# Tuning a nanobody against a DUF1795 protein

The target is a bacterial DUF1795 domain-containing protein.

Target sequence: MNRFKWLLAALCVGLAGQVGAEPIQVADSRARFEPPPGFGPVPQAVIDLKWPSKRAPRFVVGDEGATTTVAYDIKPHRIPQAQLGEVQEAFTGMMERVVPGIRWVSNDIIELAGQRWLFMEMTSNAVDTDIHNMMLITGLGDQMLIFNFNSTKEAFPQVESALRTSLRSITIAP

Starting nanobody, numbered sequentially along the chain: DVQLQASGGGSVQAGGSLRLSCVASQNIFKYGASGWYRQVPGSQRERVALIYRKRSAYAGSVEGRFTISRDNAKNSIYLQMNNLKPEDSAVYYCRALESPKYWGQGTQVTVSS

Modelled complex:
């Protein structure tokens, strides 16, 4: 019996450093992002509960039970880069009128993926719980690209790093 | 790990009522989507009711007759089933977080004519 058979170390490369899930293409657009680790498609029944109107985003990924979500869409509304400041002003006014208990964390035009984006980060008192949301809006050709990185206010400290990493993973192919 | 215990099934005449309970060993129902499913032999499990925070939804066949609720202090969800029909006969399962990892044991509901 060969004693060296018991010393064969199979290097299991189970590195804990594995980054997020496979990149997601936003519809048929040139935009892609990496969802947070462990996020998968949210079932339509849960989407319908979270957004009970016809204005639900087409695409949502989330953790188990959809406690934390990334909602995204691309819509047929042209937003020129030069008009982002006007879009920011209009959205800010609307949100302050209609979003209960809104508190701004950030409301800026930032550079991401080689272009300018409206970045709106806030907390608010939603109907069923308090939330923390990071919204990104930009133009892509004749379309509007929108992301919402959302969690409960209570969960946000634990998921913030994963959400911001996913946000920073957004790319737009040439 | 998390264990789910479903109970409250039984036999009832058509038009009767039953209340199903699902107790979790931990507070798992509070923020995530959870629900009740049922299965008739030879078929896949079908979603009957879903609760997400303070909102709920139902399969069309049970809407108006069934009510899902949650009691976070008791780590429990419930299904109140009123005006039961023979076609409601099935094994009922609770499910936490809409996850394949968190199913309760089934509880049989039998509705006779």
């Amino acid at each position: 019996m060969n004693r060296f058979k018991w010393l064969l170390a199979a290097l299991c490369v189970g590195l804990a450093g594995q980054v997020g899930a496979e990149p997601i293409q936003v519809a048929d657009s040139r935009a892609r992002f990496e969802p947070p680790p462990g996020f998968g498609p949210v079932p339509q029944a849960v989407i319908d509960l979270k957004w009970p109107s016809k204005r639900a985003p087409r695409f949502v990924v989330g953790d188990e039970g959809a406690t934390t979500t990334v909602a995204y869409d691309i819509k047929p509304h042209r937003i020129p880069q030069a008009q982002l400041g006007e879009v920011q002003e209009a959205f800010t006014g609307m949100m302050e009128r209609v979003v209960p208990g809104i508190r701004w964390v950030s409301n800026d035009i930032i550079e991401l993926a080689g272009q300018r984006w409206l970045f709106m980060e806030m907390t608010s008192n939603a109907v069923d719980t308090d939330i923390h949301n990071m919204m990104l809006i930009t133009g892509l050709g004749d379309q509007m690209l929108i992301f919402n990185f959302n969690s409960t206010k209570e969960a946000f400290p634990q998921v913030e790093s994963a959400l911001r990493t996913s946000l920073r993973s957004i790319t737009i192919a040439p | 790990d998390v264990q789910l215990q479903a109970s409250g099934g039984g036999s009832v005449q058509a038009g009767g009522s039953l209340r199903l309970s699902c107790v979790a060993s931990q507070n798992i129902f509070k923020y995530g989507a959870s629900g009740w499913y049922r299965q008739v032999p030879g078929s896949q499990r079908e979603r009957v009711a879903l609760i997400y925070r303070k909102r709920s939804a139902y399969a069309g066949s049970v809407e108006g007759r069934f009510t899902i609720s949650r009691d976070n202090a008791k780590n429990s969800i419930y299904l109140q089933m009123n005006n039961l029909k023979p076609e409601d006969s099935a094994v009922y399962y609770c499910r936490a977080l809409e996850s394949p990892k968190y199913w309760g044991q089934g509880t049989q509901v039998t509705v006779s004519s």

Every structure and binding effect described here is a computer's prediction, not a measurement.

## CDR2 against the target's helix

Does swapping the binder's Leu50 to Val reduce its affinity for the target? Yes, predicted affinity falls sharply. In the starting design, this CDR2 leucine rests against Ala45, Val46 and Leu49, a hydrophobic patch on a target helix. With valine, no reliable bound arrangement emerges. Valine is also hydrophobic, but it is shorter and branches next to the backbone, so it may not reach the patch. The starting design remains the template, the best design so far and the basis for each new variant.

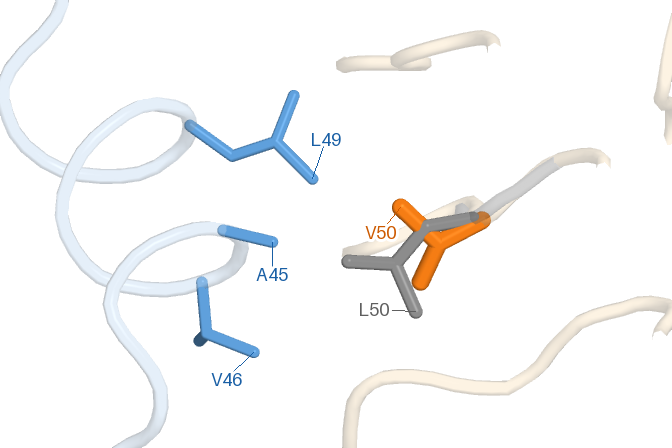
Leu50 to Val, laid onto the earlier design's pose, with the old side chain in gray, the new one in orange and the target's Ala45, Val46 and Leu49 in blue. The close-ups each come from a single predicted structure, whose polar contacts are dashed; a bond that most other predictions lack is treated as absent in the text.

Should we expect Leu50 to Gly to boost binding? No, expect a steep decline. Glycine removes the side chain that meets the helix, and again the binder cannot be placed with confidence. Both smaller residues fare badly, which suggests that this position needs leucine's reach and bulk. Leu50 stays.

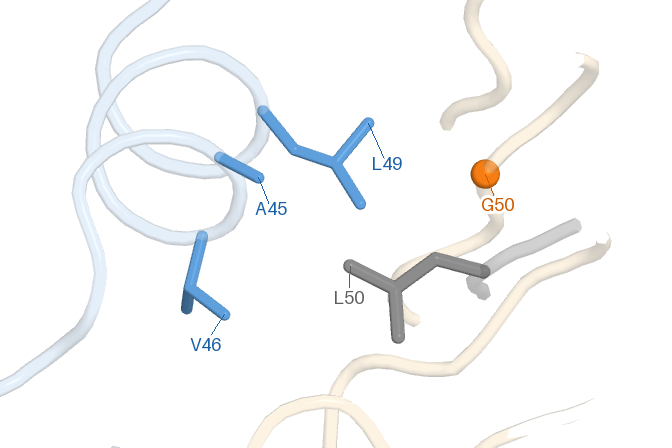
Leu50 to Gly beside the target's Ala45, Val46 and Leu49.

What happens to binding if we go with Ala57 to Gly, further along CDR2? It is predicted to improve. The alanine's methyl group lies against the target's Leu49, whereas glycine only grazes it. Losing a contact is no obvious route to a gain, but the extra room or backbone freedom may let CDR2 settle more comfortably. This variant becomes the template.

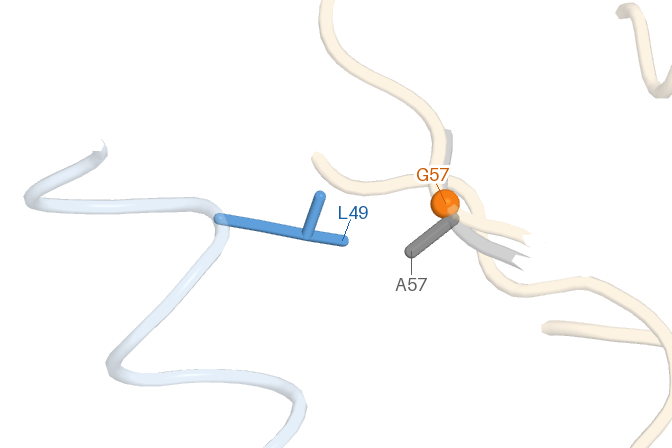
Ala57 to Gly beside the target's Leu49.

## CDR1, CDR2 and the surfaces around them

Do Tyr31 to Gly in CDR1 and Glu98 to Gly in CDR3, made together, increase binding, decrease it or leave it unchanged? They increase it, by prediction. Tyr31 lies against the target's Thr129, Thr152 and Glu154 and hydrogen-bonds to Glu154, while Gly31 merely brushes Thr67 and Thr152. Glu98 has only a faint contact with the target's Val46, and Gly98 sits lightly beside Asp63, Gly65 and Thr67.

Other contacts shift too. The binder's Arg70 and Arg95 gain salt bridges to the target's Asp128 and Glu64, respectively, and its Lys54 moves from Asp128 to Val127. The binder's Leu50 loses touch with Val46, and its Arg53 gives up a hydrogen bond to the Thr67 backbone. Shedding a large ring and a negative charge may let the binder sit better against these acidic loops, though neither swap can be credited alone. Both enter the template.

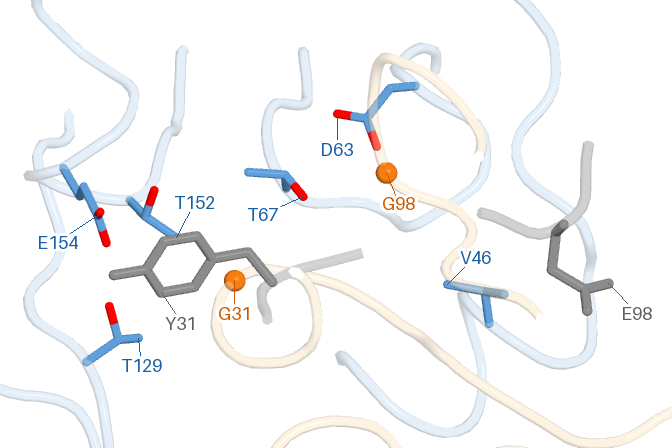
Tyr31 to Gly and Glu98 to Gly, with the target's Val46, Asp63, Thr67, Thr129, Thr152 and Glu154.

Does Gly57 to Leu reduce the binder's affinity? Yes, computed affinity decreases. Where glycine skims the target's Leu49, leucine presses on both Leu49 and Ala45. However, the binder's Leu50 loses its contact with Ala45, and its Arg55 comes away from the target's Pro52. With glycine ahead of both alanine and leucine, the likely lesson is that bulk here displaces more useful neighbors. The template keeps Gly57.

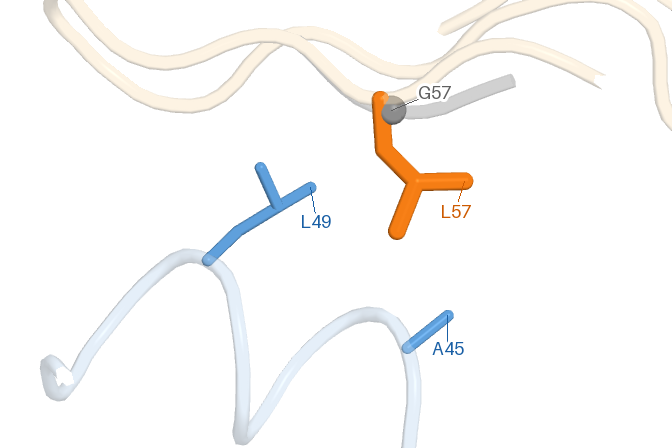
Gly57 to Leu beside the target's Ala45 and Leu49.

Is Arg53 to Pro, in CDR2, likely to boost binding? No, a large decline is predicted. In the template, this arginine makes only glancing contact with the target's Ala126, Asp128, Thr129 and Ile131, yet the proline variant has no dependable docked position. Proline restricts the backbone and lacks an amide hydrogen, so it may distort the loop that also carries the binder's Tyr52 and Arg55. The swap is dropped.

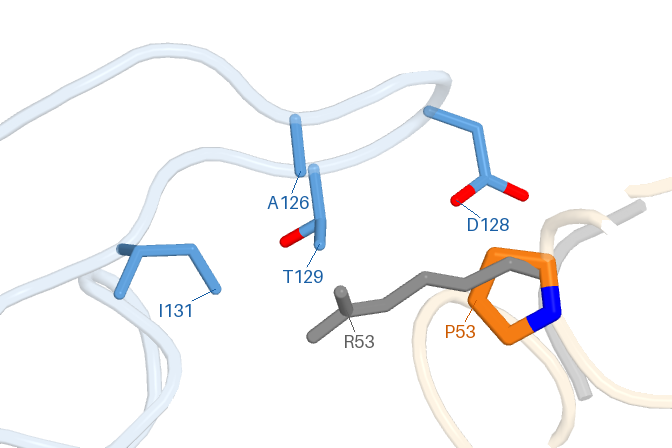
Arg53 to Pro, laid onto the earlier design's pose, near the target's Ala126, Asp128, Thr129 and Ile131.

What happens if we change Lys30 to Arg in CDR1? Very little, as predicted binding is roughly unchanged. The lysine just reaches the target's Asp128, and the arginine instead forms a salt bridge with Glu154. A charge pair exposed to water often earns little more than it costs in lost hydration and freedom, which may be the case here. The template keeps Lys30.

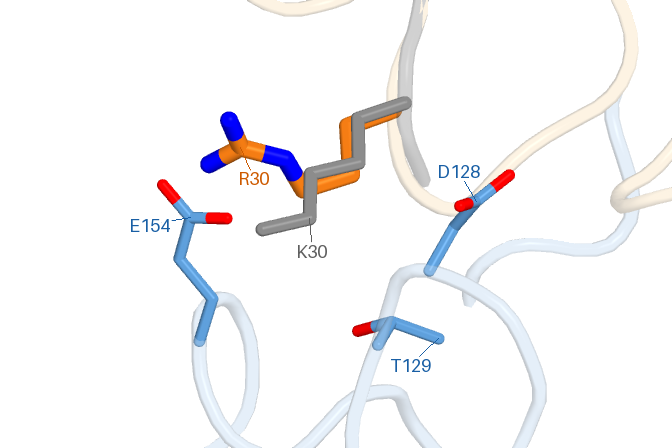
Lys30 to Arg near the target's Asp128, Thr129 and Glu154.

Does Lys54 to Arg, in CDR2, leave binding increased, decreased or unchanged? About unchanged, in the prediction. Both side chains lean on the target's Val127. Each offers a long, partly hydrophobic stalk and a positive tip, so they appear interchangeable here. Lys54 stays.

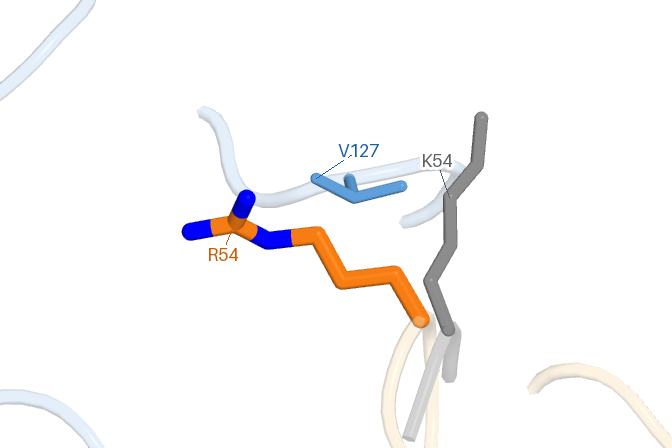
Lys54 to Arg beside the target's Val127.

## CDR3 and the loop around the target's Glu64

Does Arg95 to Gly, in CDR3, reduce affinity? No, predicted affinity holds about steady. The arginine forms a salt bridge with the target's Glu64, and glycine has no lasting contact with the target at all. That bridge therefore seems dispensable, even though it appears alongside an earlier improvement. With nothing gained, the template keeps Arg95.

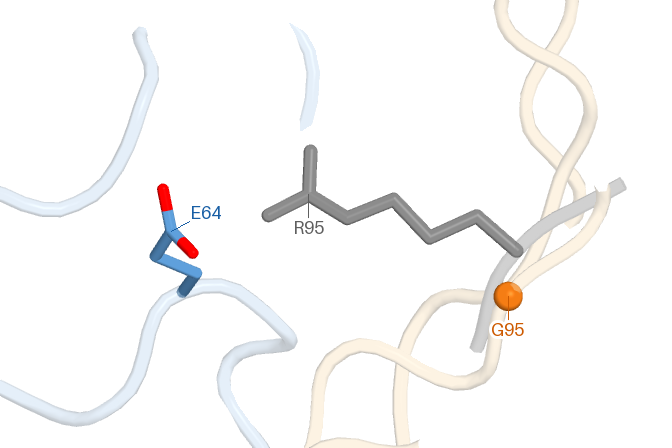
Arg95 to Gly near the target's Glu64.

Should we expect a boost from Leu97 to Phe? No, expect much weaker binding. The binder's Leu97 nestles against the target's Glu64, and its backbone hydrogen-bonds to the backbone of Gly65. Phenylalanine loses both contacts and lies against Val46 instead. The larger, rigid ring probably cannot fit while the two backbones stay paired. The swap is not carried forward.

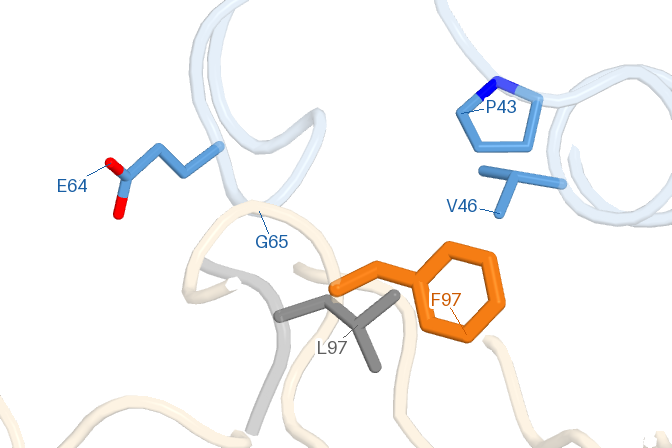
Leu97 to Phe, with the target's Pro43, Val46, Glu64 and Gly65.

What happens to binding with Leu97 to Asn? It is predicted to get weaker. Asparagine contacts the target's Asp63 and Gly65 and hydrogen-bonds to Thr67 and the Gly65 backbone, while the binder's Arg95 settles against Glu64. But leucine's own packing against Glu64 and its backbone-to-backbone bond are gone. Asparagine is close to leucine in size, so the result suggests that new polar bonds do not make up for the original fit. Leu97 stays.

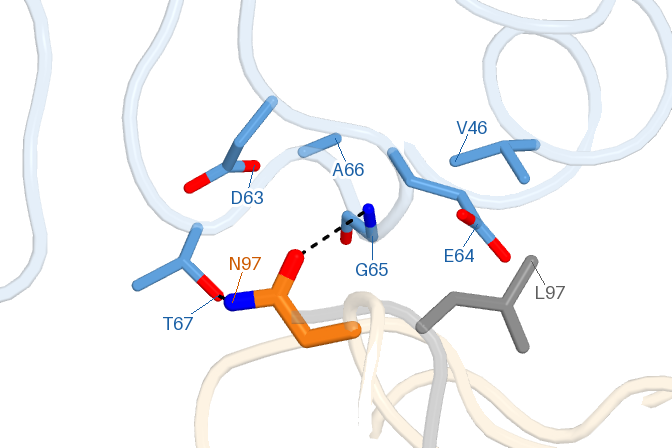
Leu97 to Asn, with the target's Val46, Asp63, Glu64, Gly65, Ala66 and Thr67.

Do Arg53 to Val and Gly98 to Asp together raise binding, lower it or leave it as it is? Computed binding stays about the same. Val53 trades the arginine's light contacts for firmer packing against the target's Asp128. Asp98 engages far more than glycine does, touching the target's Asp63 and Gly65 and hydrogen-bonding to the backbones of Glu64, Gly65 and Thr67, as well as to the Thr67 side chain. The binder's Gly32 also gains a backbone hydrogen bond to Thr67, and its Leu97 meets Gly65.

Against this, Asp98 brings a negative charge close to the target's Asp63. Repulsion may offset the new bonds, or one swap may cancel the other, and this variant cannot tell us which. Neither swap is kept.

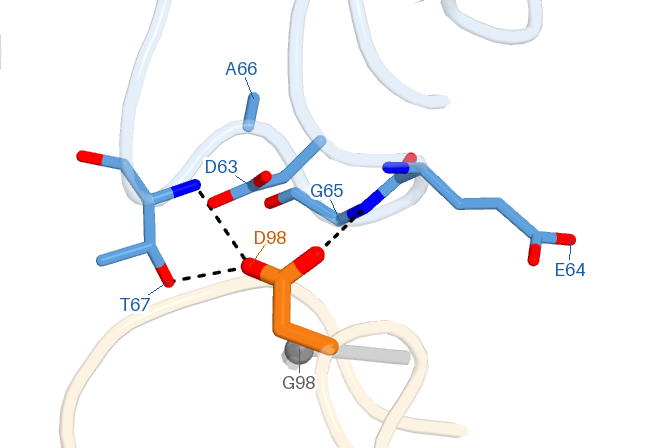
Gly98 to Asp beside the target's Asp63, Glu64, Gly65, Ala66 and Thr67.

## CDR2 and CDR1 between the helix and the loops

Does Arg53 to Leu reduce affinity? Yes, affinity is predicted to decrease. Like valine, leucine lies against the target's Asp128 in place of the arginine's loose contacts. A hydrophobic side chain is a poor partner for a carboxylate, and the arginine's positive charge may help even at a distance. Valine could carry a similar cost that Asp98 masks, but it is never tried alone. Arg53 stays.

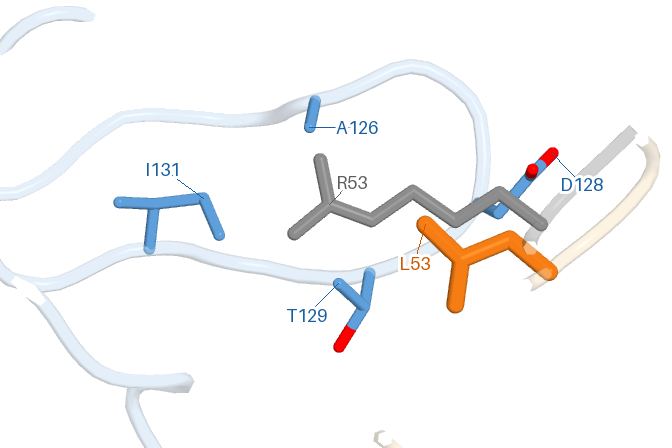
Arg53 to Leu near the target's Ala126, Asp128, Thr129 and Ile131.

Should we expect Ile51 to Glu, in CDR2, to boost binding? Yes, a boost is predicted. Both residues only skim the target's Leu49, so direct contact does not explain the gain. Nearby, the binder's Arg53 gains a hydrogen bond to the backbone of the target's Ala66, and its Lys54 regains contact with Asp128. The glutamate may act indirectly, by adjusting how CDR2 presents these residues. This variant becomes the template.

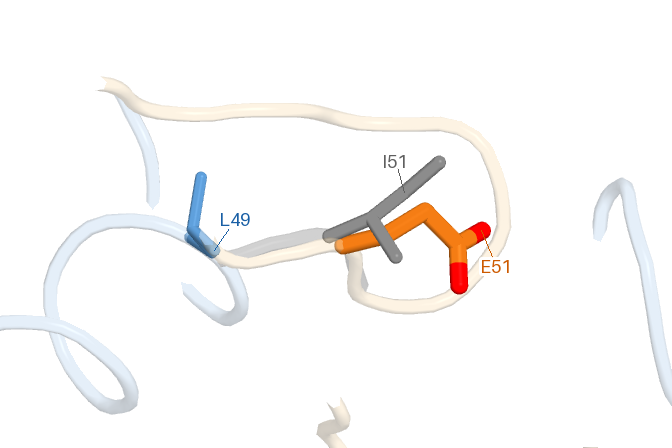
Ile51 to Glu near the target's Leu49.

What happens if we go with Ala33 to Glu in CDR1? Predicted binding gets far weaker. The alanine tucks against the target's Val46 and Gly65 and forms a backbone-to-backbone hydrogen bond with Gly65. With glutamate, no convincing complex is found. A long, charged side chain probably has no room in this snug spot next to an acidic loop. Ala33 stays.

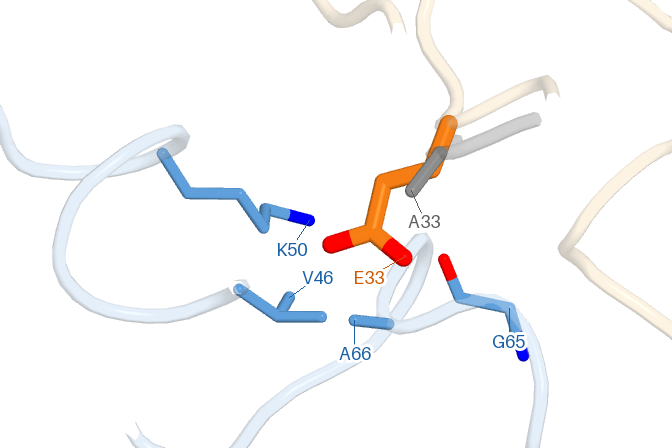
Ala33 to Glu, with the target's Val46, Lys50, Gly65 and Ala66.

## What this target wants

The best design carries Tyr31 to Gly, Ile51 to Glu, Ala57 to Gly and Glu98 to Gly. It is predicted to bind far better than the starting nanobody, and its interface is modelled with confidence.

Its sequence is: DVQLQASGGGSVQAGGSLRLSCVASQNIFKGGASGWYRQVPGSQRERVALEYRKRSGYAGSVEGRFTISRDNAKNSIYLQMNNLKPEDSAVYYCRALGSPKYWGQGTQVTVSS

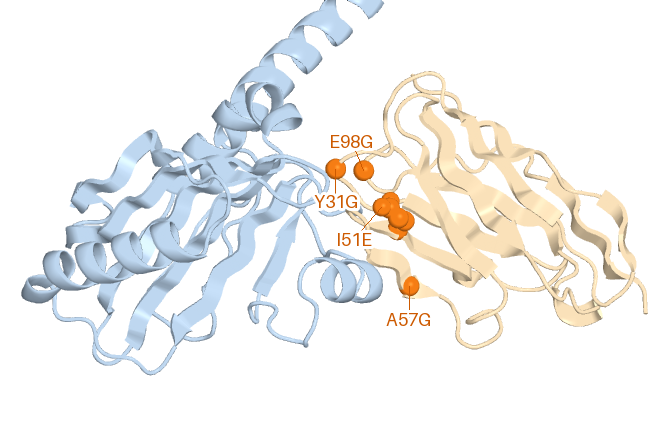
The whole final complex, with the target in pale blue, the binder in pale orange and the side chains that differ from the start as orange spheres.

The predictions favor a binder that holds the target's Gly65 with backbone hydrogen bonds from a small Ala33 and a well-fitted Leu97, and that presents Leu50 to the hydrophobic helix around Ala45. The binder's Tyr52 and Arg55, neither of them varied, add packing against the target's Leu49 and hydrogen bonds to its backbone. Near the target's Val127 to Thr129, arginine is preferred at binder position 53, and lysine or arginine serves at 54.

Around this core, the predictions favor glycine at binder position 57, glycines at 31 and 98 as a pair, and glutamate at 51. Salt bridges from positions 30 and 95 appear optional. They argue against shrinking Leu50, adding bulk at 57, placing glutamate at 33, using proline or leucine at 53, and trading Leu97 for an aromatic or polar residue. Against this target, room for the core contacts seems to matter more than adding new ones.